Reading mutations in a minibinder against RuvC

The target is the crossover junction endodeoxyribonuclease RuvC from Desulfovibrionales.

Target sequence: MTAAVRVLGIDPGSRVAGYAVVEERSGKACLVEAGTLRPDPSLPMAHRLARLYRGVADLIDRHAPHEAAMEEIFTAKNAASALVLGQARGAILAACGVLGLPVTGYEPSVVKKTLVGTGRADKEQVAFMVRRILAATEGAYAMDATDAMAVAVCHLNHRRFARLTATAETTAKRGRGRAMTP

Starting binder: DPEEDMLSPEQRRREEAIMARFSPVRLENMAFLDELDAYNITFVAMEDRLAELTREYGPDGAPTQAYAAKYDAFLYELGEFLAAFEQFIADNS

The two are predicted to dock like this:
């Protein structure tokens, strides 16, 4: 029996982190939970980062994901935003690291290209594909949560491709012995 | 209930508008992703079935070997599909 796989997708933002837990069972992907982590912006930075850390740790404890996927920092509008985003990413990575959860990073253009076929797709097209793939058309999700779903689905897609390619190549080497070709 | 499975008229119009902005390349990517999902579901089902037959009849049992032949034919088709999808991705990079 092929075991189910759970992926925790995270879209770190300077004020809000989106998250999604996606499961592949019997080859079919579905959404387990999606939402946002919203530390109170009036709290000092250390407290906001602690809230992010604890929020991610709680998700890992509740859902027992096997792997995590996180969107890479591509660009920031200014140095202050880049620093805050880096701190948020650091808190999230620390929670994953302490709990032994491997994390794969994905550039935003890779996520878009995987889901829509071009790296310049708009967020509406990405959200459309994510909702279609996960059959999550009825939920009302914040954009940050939808972005986290996209990262998780992107990760599942790369996982699937790698596994299927490896399996097909192995059989091609074996199957040539049946001699049905020439 | 069919109504619970359907989008509201407003949601459907919005999704149709988004869909209308998909270029031919993006529509082709969507079709490849749909096929990948179908192949993945079938792959898992065939692996589980083959494991089940192996447990019951052994790896050399007639039912196991008959199904392994079907599984190998499926993997060949899967390989052809994956090569086509990889080529599509490369052509549109």
């Amino acid at each position: 029996m092929t075991a189910a796989v759970r992926v925790l997708g995270i879209d770190p933002g300077s004020r809000v982190a989106g998250y999604a837990v996606v499961e592949e069972r019997s080859g079919k992907a579905c959404l387990v939970e999606a939402g946002t982590l919203r530390p109170d912006p009036s709290l000092p930075m250390a407290h906001r980062l602690a809230r992010l850390y604890r929020g991610v740790a709680d998700l890992i404890d509740r859902h027992a994901p096997h792997e995590a996927a996180m969107e890479e920092i591509f660009t920031a509008k200014n140095a202050a935003s880049a620093l805050v985003l880096g701190q948020a990413r650091g808190a999230i990575l620390a929670a994953c690291g302490v709990l032994g959860l491997p994390v794969t990073g994905y550039e935003p253009s890779v996520v878009k290209k995987t889901l829509v076929g071009t790296g310049r797709a708009d967020k509406e097209q990405v959200a459309f594909m994510v909702r279609r793939i996960l059959a999550a058309t009825e939920g009302a999700y914040a954009m940050d949560a939808t972005d986290a779903m996209a990262v998780a689905v992107c990760h599942l897609n790369h996982r699937r491709f790698a596994r299927l390619t490896a399996t097909a190549e192995t059989t091609a080497k074996r199957g040539r012995g049946r001699a049905m070709t020439p | 209930d069919p109504e619970e499975d359907m989008l509201s008229p407003e949601q459907r119009r919005r999704e149709e508008a988004i869909m209308a902005r998909f270029s031919p390349v993006r529509l082709e990517n969507m079709a490849f992703l749909d096929e990948l999902d179908a192949y993945n579901i079938t792959f898992v089902a065939m692996e589980d079935r083959l494991a089940e037959l192996t447990r019951e009849y052994g790896p050399d049992g007639a039912p196991t070997q008959a199904y392994a032949a079907k599984y190998d034919a499926f993997l060949y088709e899967l390989g052809e599909f994956l090569a086509a999808f990889e080529q599509f991705i490369a052509d549109n990079s």

Every structure and outcome here is computed, with designs scored on their predicted interfaces rather than measured at the bench.

With the starting binder as the reference, what does F22Y/E86F do? The binder's F22, in a loop, rests against target Q125, F128 and M129, while its E86, in helix 4, touches target F161.

Result: The mutant is inferior by the score. Both positions keep their partners, and Y22 adds contact with target V116 and a hydrogen bond to the Q125 backbone. Binder R26 loses its hydrogen bond to target T118. The added hydroxyl may unsettle this patch, but either mutation could be responsible.

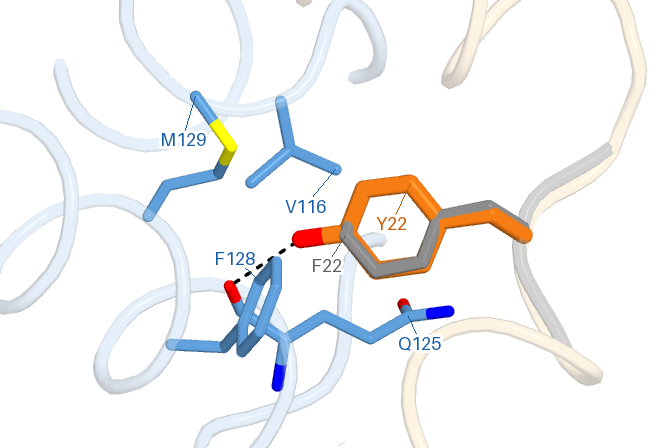
F22Y beside target V116, Q125, F128 and M129, with the old side chain gray, the new one orange and target residues blue. Only one of the repeated predictions is pictured each time, with dashes for its possible hydrogen bonds; some don't hold up in repeat predictions, and the text doesn't count them.

Binder D34, in helix 3, forms a salt bridge with target R132, and L78, in helix 4, meets target L164. How does D34Q/L78M compare?

Result: The score is about the same, and the reference stays. Q34 only grazes R132, while M78 still meets L164. The salt bridge seems dispensable, unless the methionine offsets its loss.

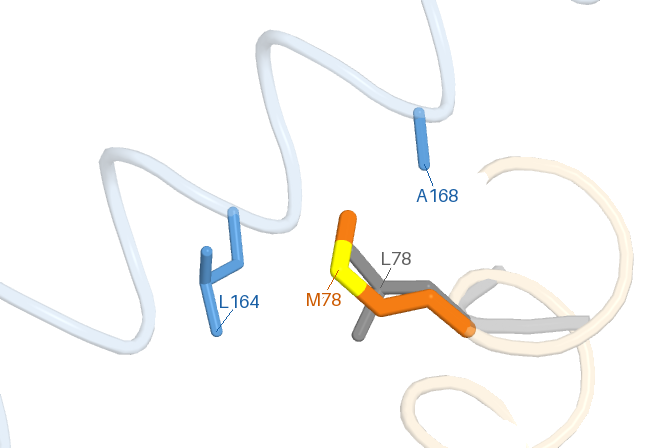
L78M with target L164 and A168.

What about R26V? This arginine in binder helix 3 lies against target V116, A121 and Q125 and hydrogen bonds to T118 and Q125.

Result: The mutant scores level with the reference and is not kept. Valine retains only the V116 contact, so the arginine's hydrogen bonds appear to bring little net benefit.

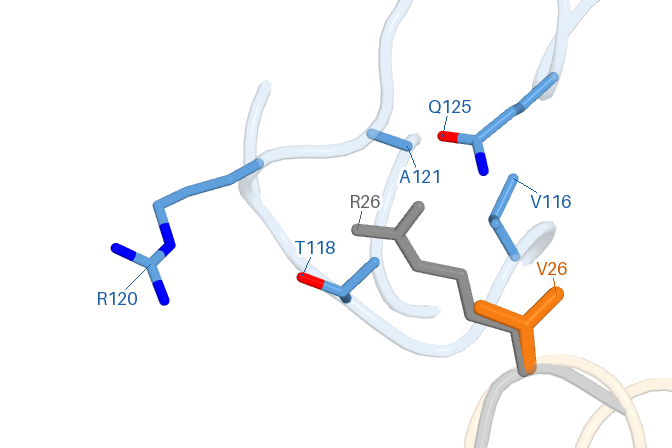
R26V with target V116, T118, R120, A121 and Q125.

Further along binder helix 3, D48 touches target M1 and T2, hydrogen bonding to both the backbone and side chain of T2. Does D48E make a difference?

Result: The score is essentially unchanged, so D48 stays. Glutamate gives up M1 and the backbone bond but still bonds to the T2 side chain, which may be enough.

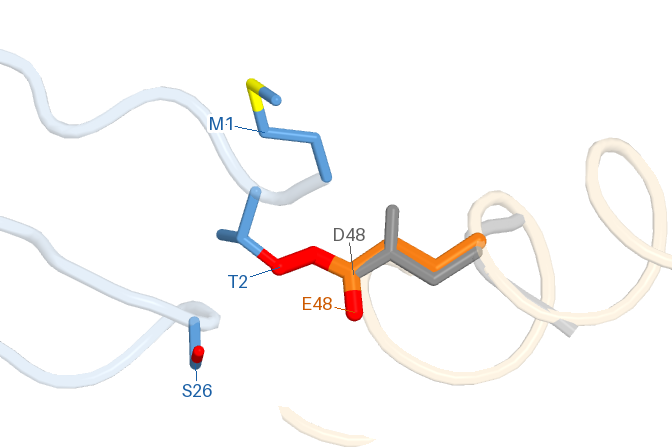
D48E near target M1, T2 and S26.

How does N29M fare? Binder N29, in helix 3, hydrogen bonds to the backbone of target L115 and sits against V116 and G117.

Result: It is far inferior by the score. Methionine touches target T114, V116 and G117 without the backbone bond, and binder R26 loses its bond to target T118. This stretch of target backbone probably suits a short polar side chain better than a long nonpolar one.

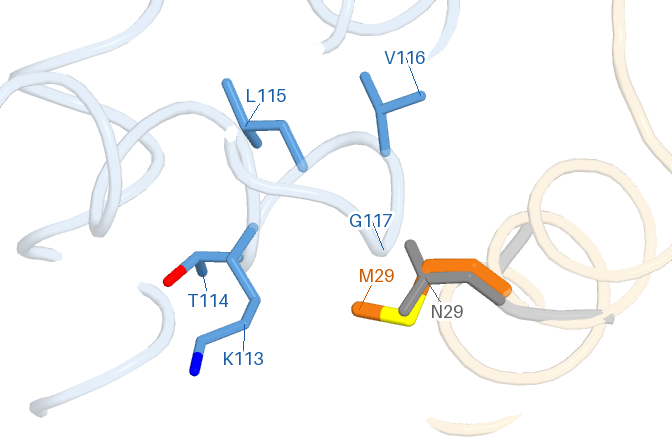
N29M along target K113, T114, L115, V116 and G117.

Neither T42 in binder helix 3 nor K70 in helix 4 has a lasting contact with the target. What follows from T42R/K70E?

Result: The score shows no real change, and the reference stands. Neither new residue engages the target, which likely explains why the altered charges matter so little.

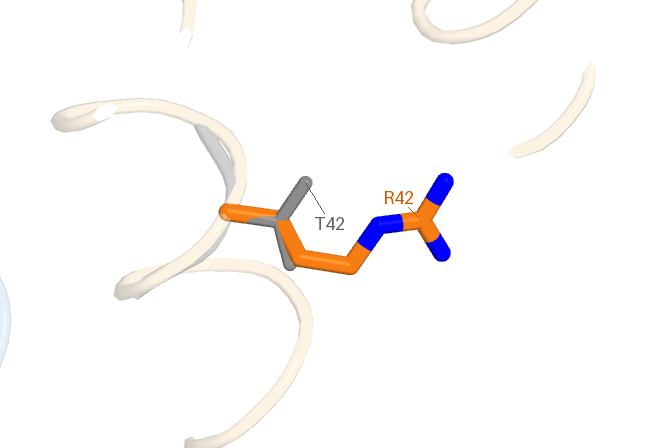
T42R, with no target residue close enough to draw.

Binder R21, in helix 2, forms salt bridges with target D122 and E124, and its backbone bonds to Q125. What happens with R21M?

Result: By the score, the mutant is inferior. The backbone bond survives, but the salt bridges go, and binder I18 loses touch with target E124 and Q125. A positive charge seems useful opposite this acidic patch.

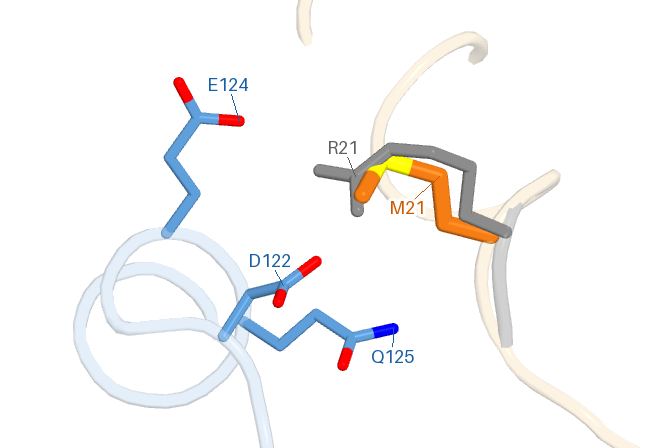
R21M facing target D122, E124 and Q125.

What does N29Q/N40H do to the design? In binder helix 3, N29 bonds to the target's L115 backbone, while N40 bonds to target E24 and the G27 backbone and leans on R160.

Result: The mutant is far inferior by the score. No reliable bound arrangement is predicted, so there are no new contacts to interpret. Larger side chains may spoil closely spaced hydrogen bonds, though the two effects cannot be separated.

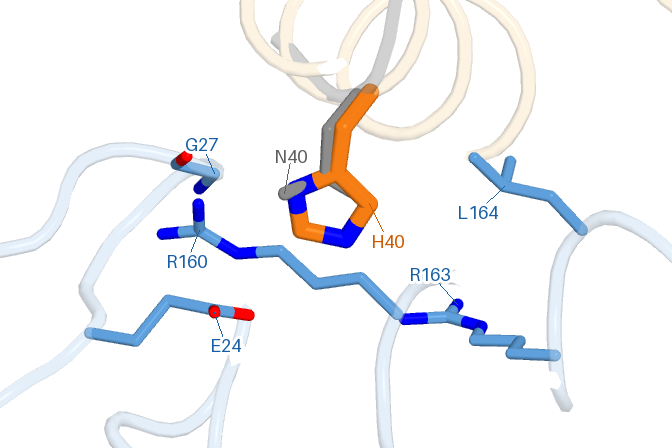
N40H with target E24, G27, R160, R163 and L164.

And N40L/E86L? It puts leucine in place of the binder asparagine that bonds to target E24 and G27, and of the glutamate beside target F161.

Result: This pair is inferior by a wide margin in the score. L40 touches target G27 and R160 but makes no hydrogen bonds, and binder V44 slips off G27. Since L86 still meets F161, the lost bonds at position 40 are the likelier cause, although that mutation is not tested alone.

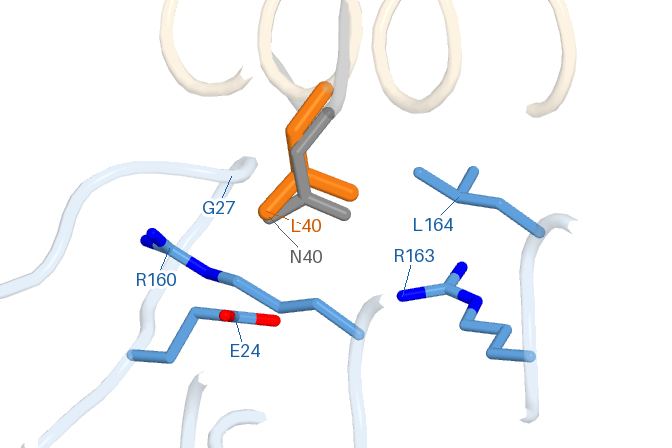
N40L with target E24, G27, R160, R163 and L164.

Binder F22 covers target Q125, F128 and M129, and L33, in helix 3, touches target L115. Where does F22E/L33F rank?

Result: The score puts it far below the reference. F33 reaches target T114, M129, I133 and N157 as well as L115, but E22 merely brushes F128, and binder R21 and R26 lose their hydrogen bonds to target Q125. A charge on a largely nonpolar patch is a plausible cause, as is crowding by F33.

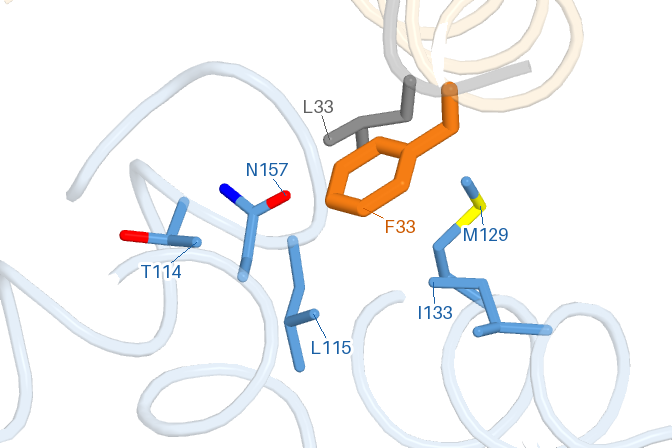
L33F among target T114, L115, M129, I133 and N157.

Does Y76F matter? It removes the hydroxyl from a tyrosine in binder helix 4 that has no consistent target contact.

Result: Mutant and reference are comparable by the score, and Y76 stays. F76 only skims target T171. Binder N29 loses its bond to the target's L115 backbone, suggesting that this bond alone does not explain the sensitivity of position 29.

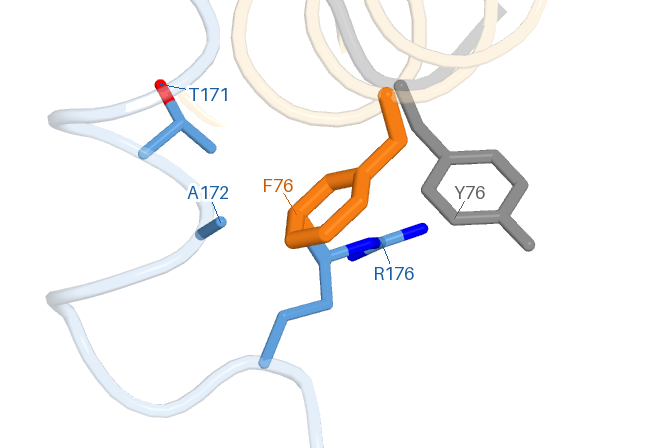
Y76F near target T171, A172 and R176.

Binder E3, in helix 1, has no regular partner on the target, while M19, in helix 2, rests on target F128. What comes of E3Y/M19L?

Result: The mutant is superior by the score and becomes the reference. Y3 lies against target R131, R132 and A135, and L19 keeps the F128 contact. Binder E15 gains a salt bridge to target R131, and binder M6 reaches target T137. The tyrosine plausibly extends the interface, since aromatic rings sit well against arginines, but the credit belongs to the pair.

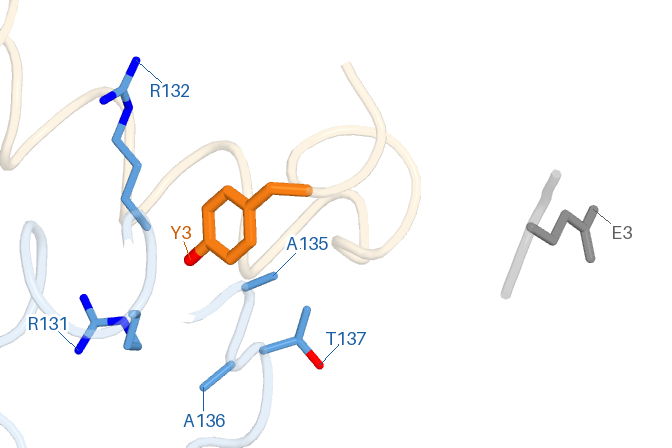
E3Y near target R131, R132, A135, A136 and T137, with the old binder laid onto the new pose.

On this new reference, what does L82Y do? Binder L82, in helix 4, nestles against target F161, L164 and T165.

Result: Tyrosine is inferior by the score. It keeps F161 and L164 but loses T165. Binder F85 also parts from F161, and the backbone of binder N92 loses a bond to target K113. Despite new polar contacts elsewhere, the bulkier ring probably fits this nonpolar surface less well.

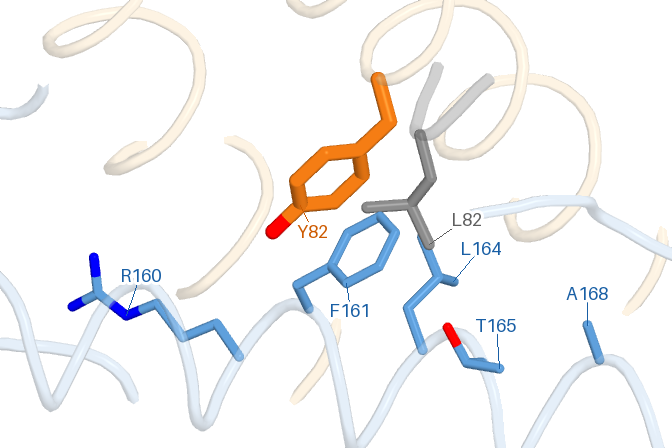
L82Y with target R160, F161, L164, T165 and A168.

Binder R26 hydrogen bonds to target T118 and Q125, and D72, in helix 4, forms a salt bridge with target R174. How does R26K/D72L compare?

Result: The two designs score about equally, so the reference holds. K26 touches target V116, T118 and Q125 and keeps the Q125 bond. L72 trades the salt bridge for contact with target T171 and M180. Both positions seem tolerant, unless their effects cancel.

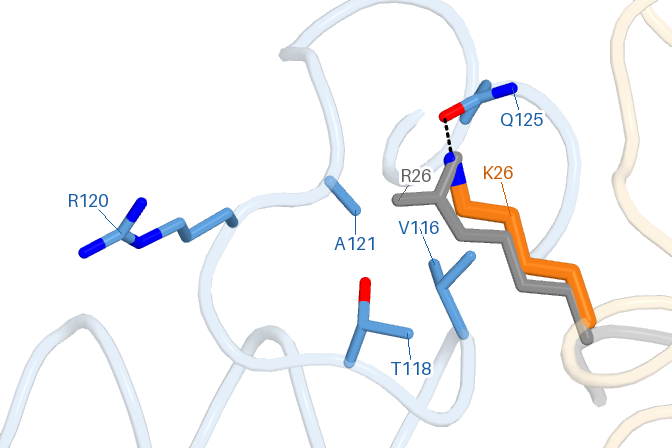
R26K with target V116, T118, R120, A121 and Q125.

What about Q11I/D48M? In the reference, binder Q11, in helix 2, hydrogen bonds to the backbone of target T137, while binder D48 touches target M1 and bonds to T2.

Result: By the score it is greatly inferior. Neither new side chain holds a contact with the target, and binder Y3 comes away from target R131, R132 and A135. Losing polar anchors in two places may loosen the interface, with each mutation's share unknown.

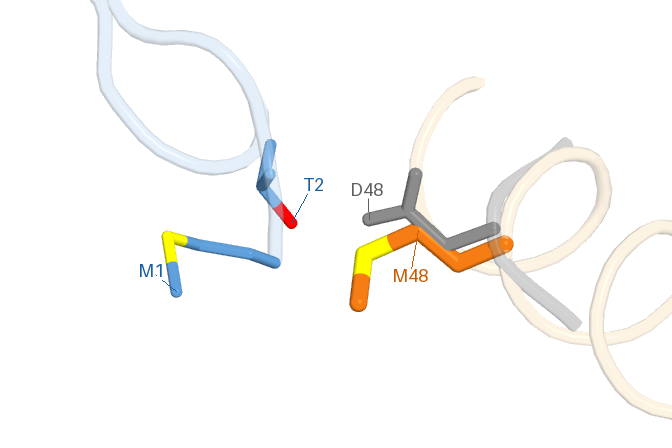
D48M with target M1 and T2.

Binder E15, in helix 2, touches target F128 and pairs with R131. What is the effect of reversing its charge with E15K?

Result: The reversal is inferior by the score. K15 still touches F128, but the salt bridge is gone. Binder Y3 loses target R131 and R132, and binder M6 loses target T137. The acid may help hold R131 where the tyrosine can reach it.

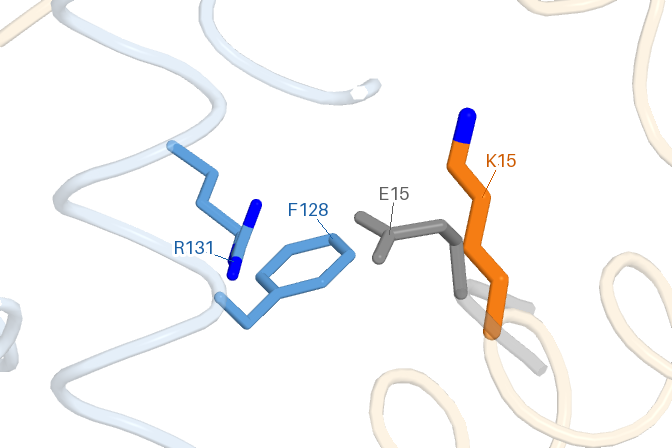
E15K beside target F128 and R131.

What of the opposite reversal, R26E? Binder R26 still lies against target V116, A121 and Q125 and bonds to T118 and Q125.

Result: Superior by the score, this mutant becomes the reference. E26 sits against V116 and T118 and bonds to both T118 and Q125. Binder F22 gains contact with V116, though a few contacts elsewhere lapse, including the bond from binder N29 to target L115. A shorter side chain without positive charge may settle better against this target loop.

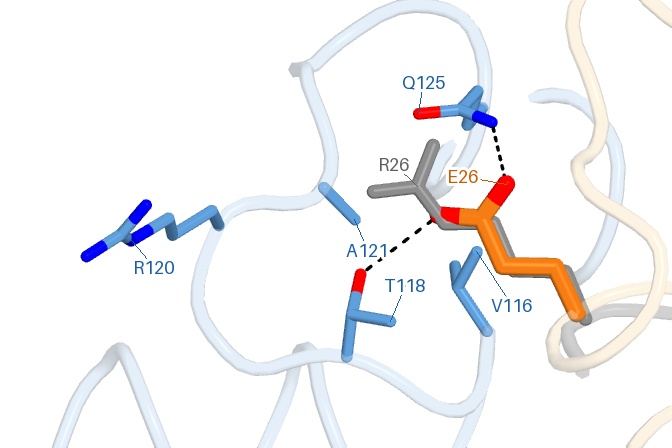
R26E with target V116, T118, R120, A121 and Q125.

With binder E26 now touching target V116 and bonding to T118 and Q125, how does E26M fare?

Result: The score hardly moves, and E26 stays. Methionine touches all three residues without hydrogen bonding, while binder R21 regains its backbone bond to Q125. The advantage of glutamate over arginine therefore probably reflects fit or the removal of positive charge more than a need for an acid.

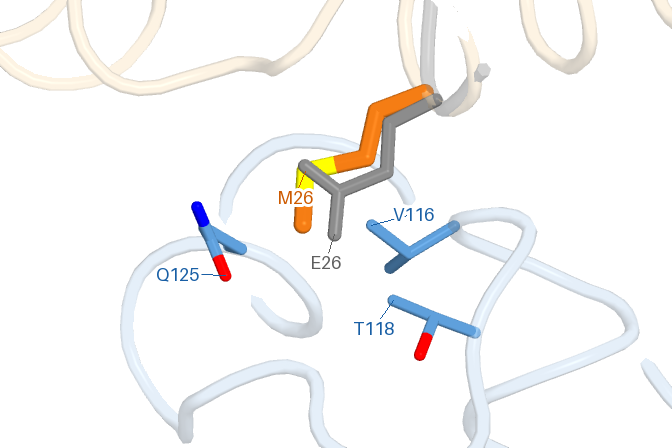
E26M with target V116, T118 and Q125.

The best design overall carries E3Y/M19L/R26E and is far superior to the start by the score.

Final binder: DPYEDMLSPEQRRREEAILARFSPVELENMAFLDELDAYNITFVAMEDRLAELTREYGPDGAPTQAYAAKYDAFLYELGEFLAAFEQFIADNS

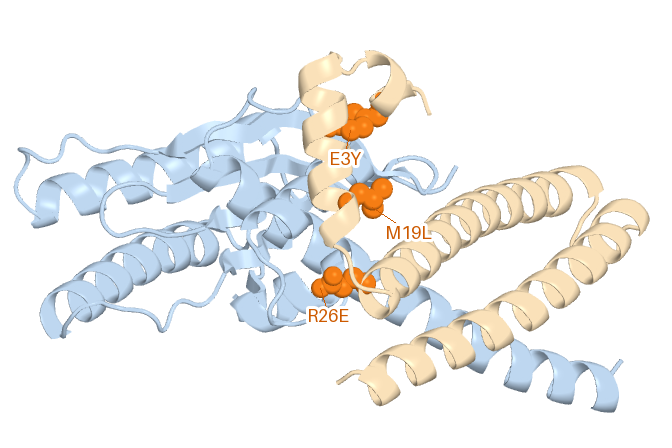
The whole final complex, with the target pale blue, the binder pale orange and the side chains that differ from the start as orange spheres.

What, then, does this target want from a binder? Around target F128 and M129, the predictions favor nonpolar side chains, supplied by binder I18, L19 and F22. They favor matching charges on either side, with binder R21 facing target D122 and E124 and binder E15 facing target R131. An aromatic residue at binder position 3, tested only together with L19, extends this patch. Along binder helix 3, they favor short polar residues that reach the target backbone: N29 near T114 and L115, and N40 at G27 and the E24 side chain. Binder position 48 accepts either acid opposite target T2, and leucine at position 82 suits target F161 and L164.

Binder position 26 is more permissive, with glutamate or methionine scoring best, and positions 34, 42, 70, 72, 76 and 78 tolerate the mutations tried. The predictions disfavor methionine at 21 or 29, lysine at 15 and tyrosine at 82. With less certainty, because the evidence comes from paired mutations, they also argue against replacing F22 or N40, enlarging L33, or making positions 11 and 48 nonpolar.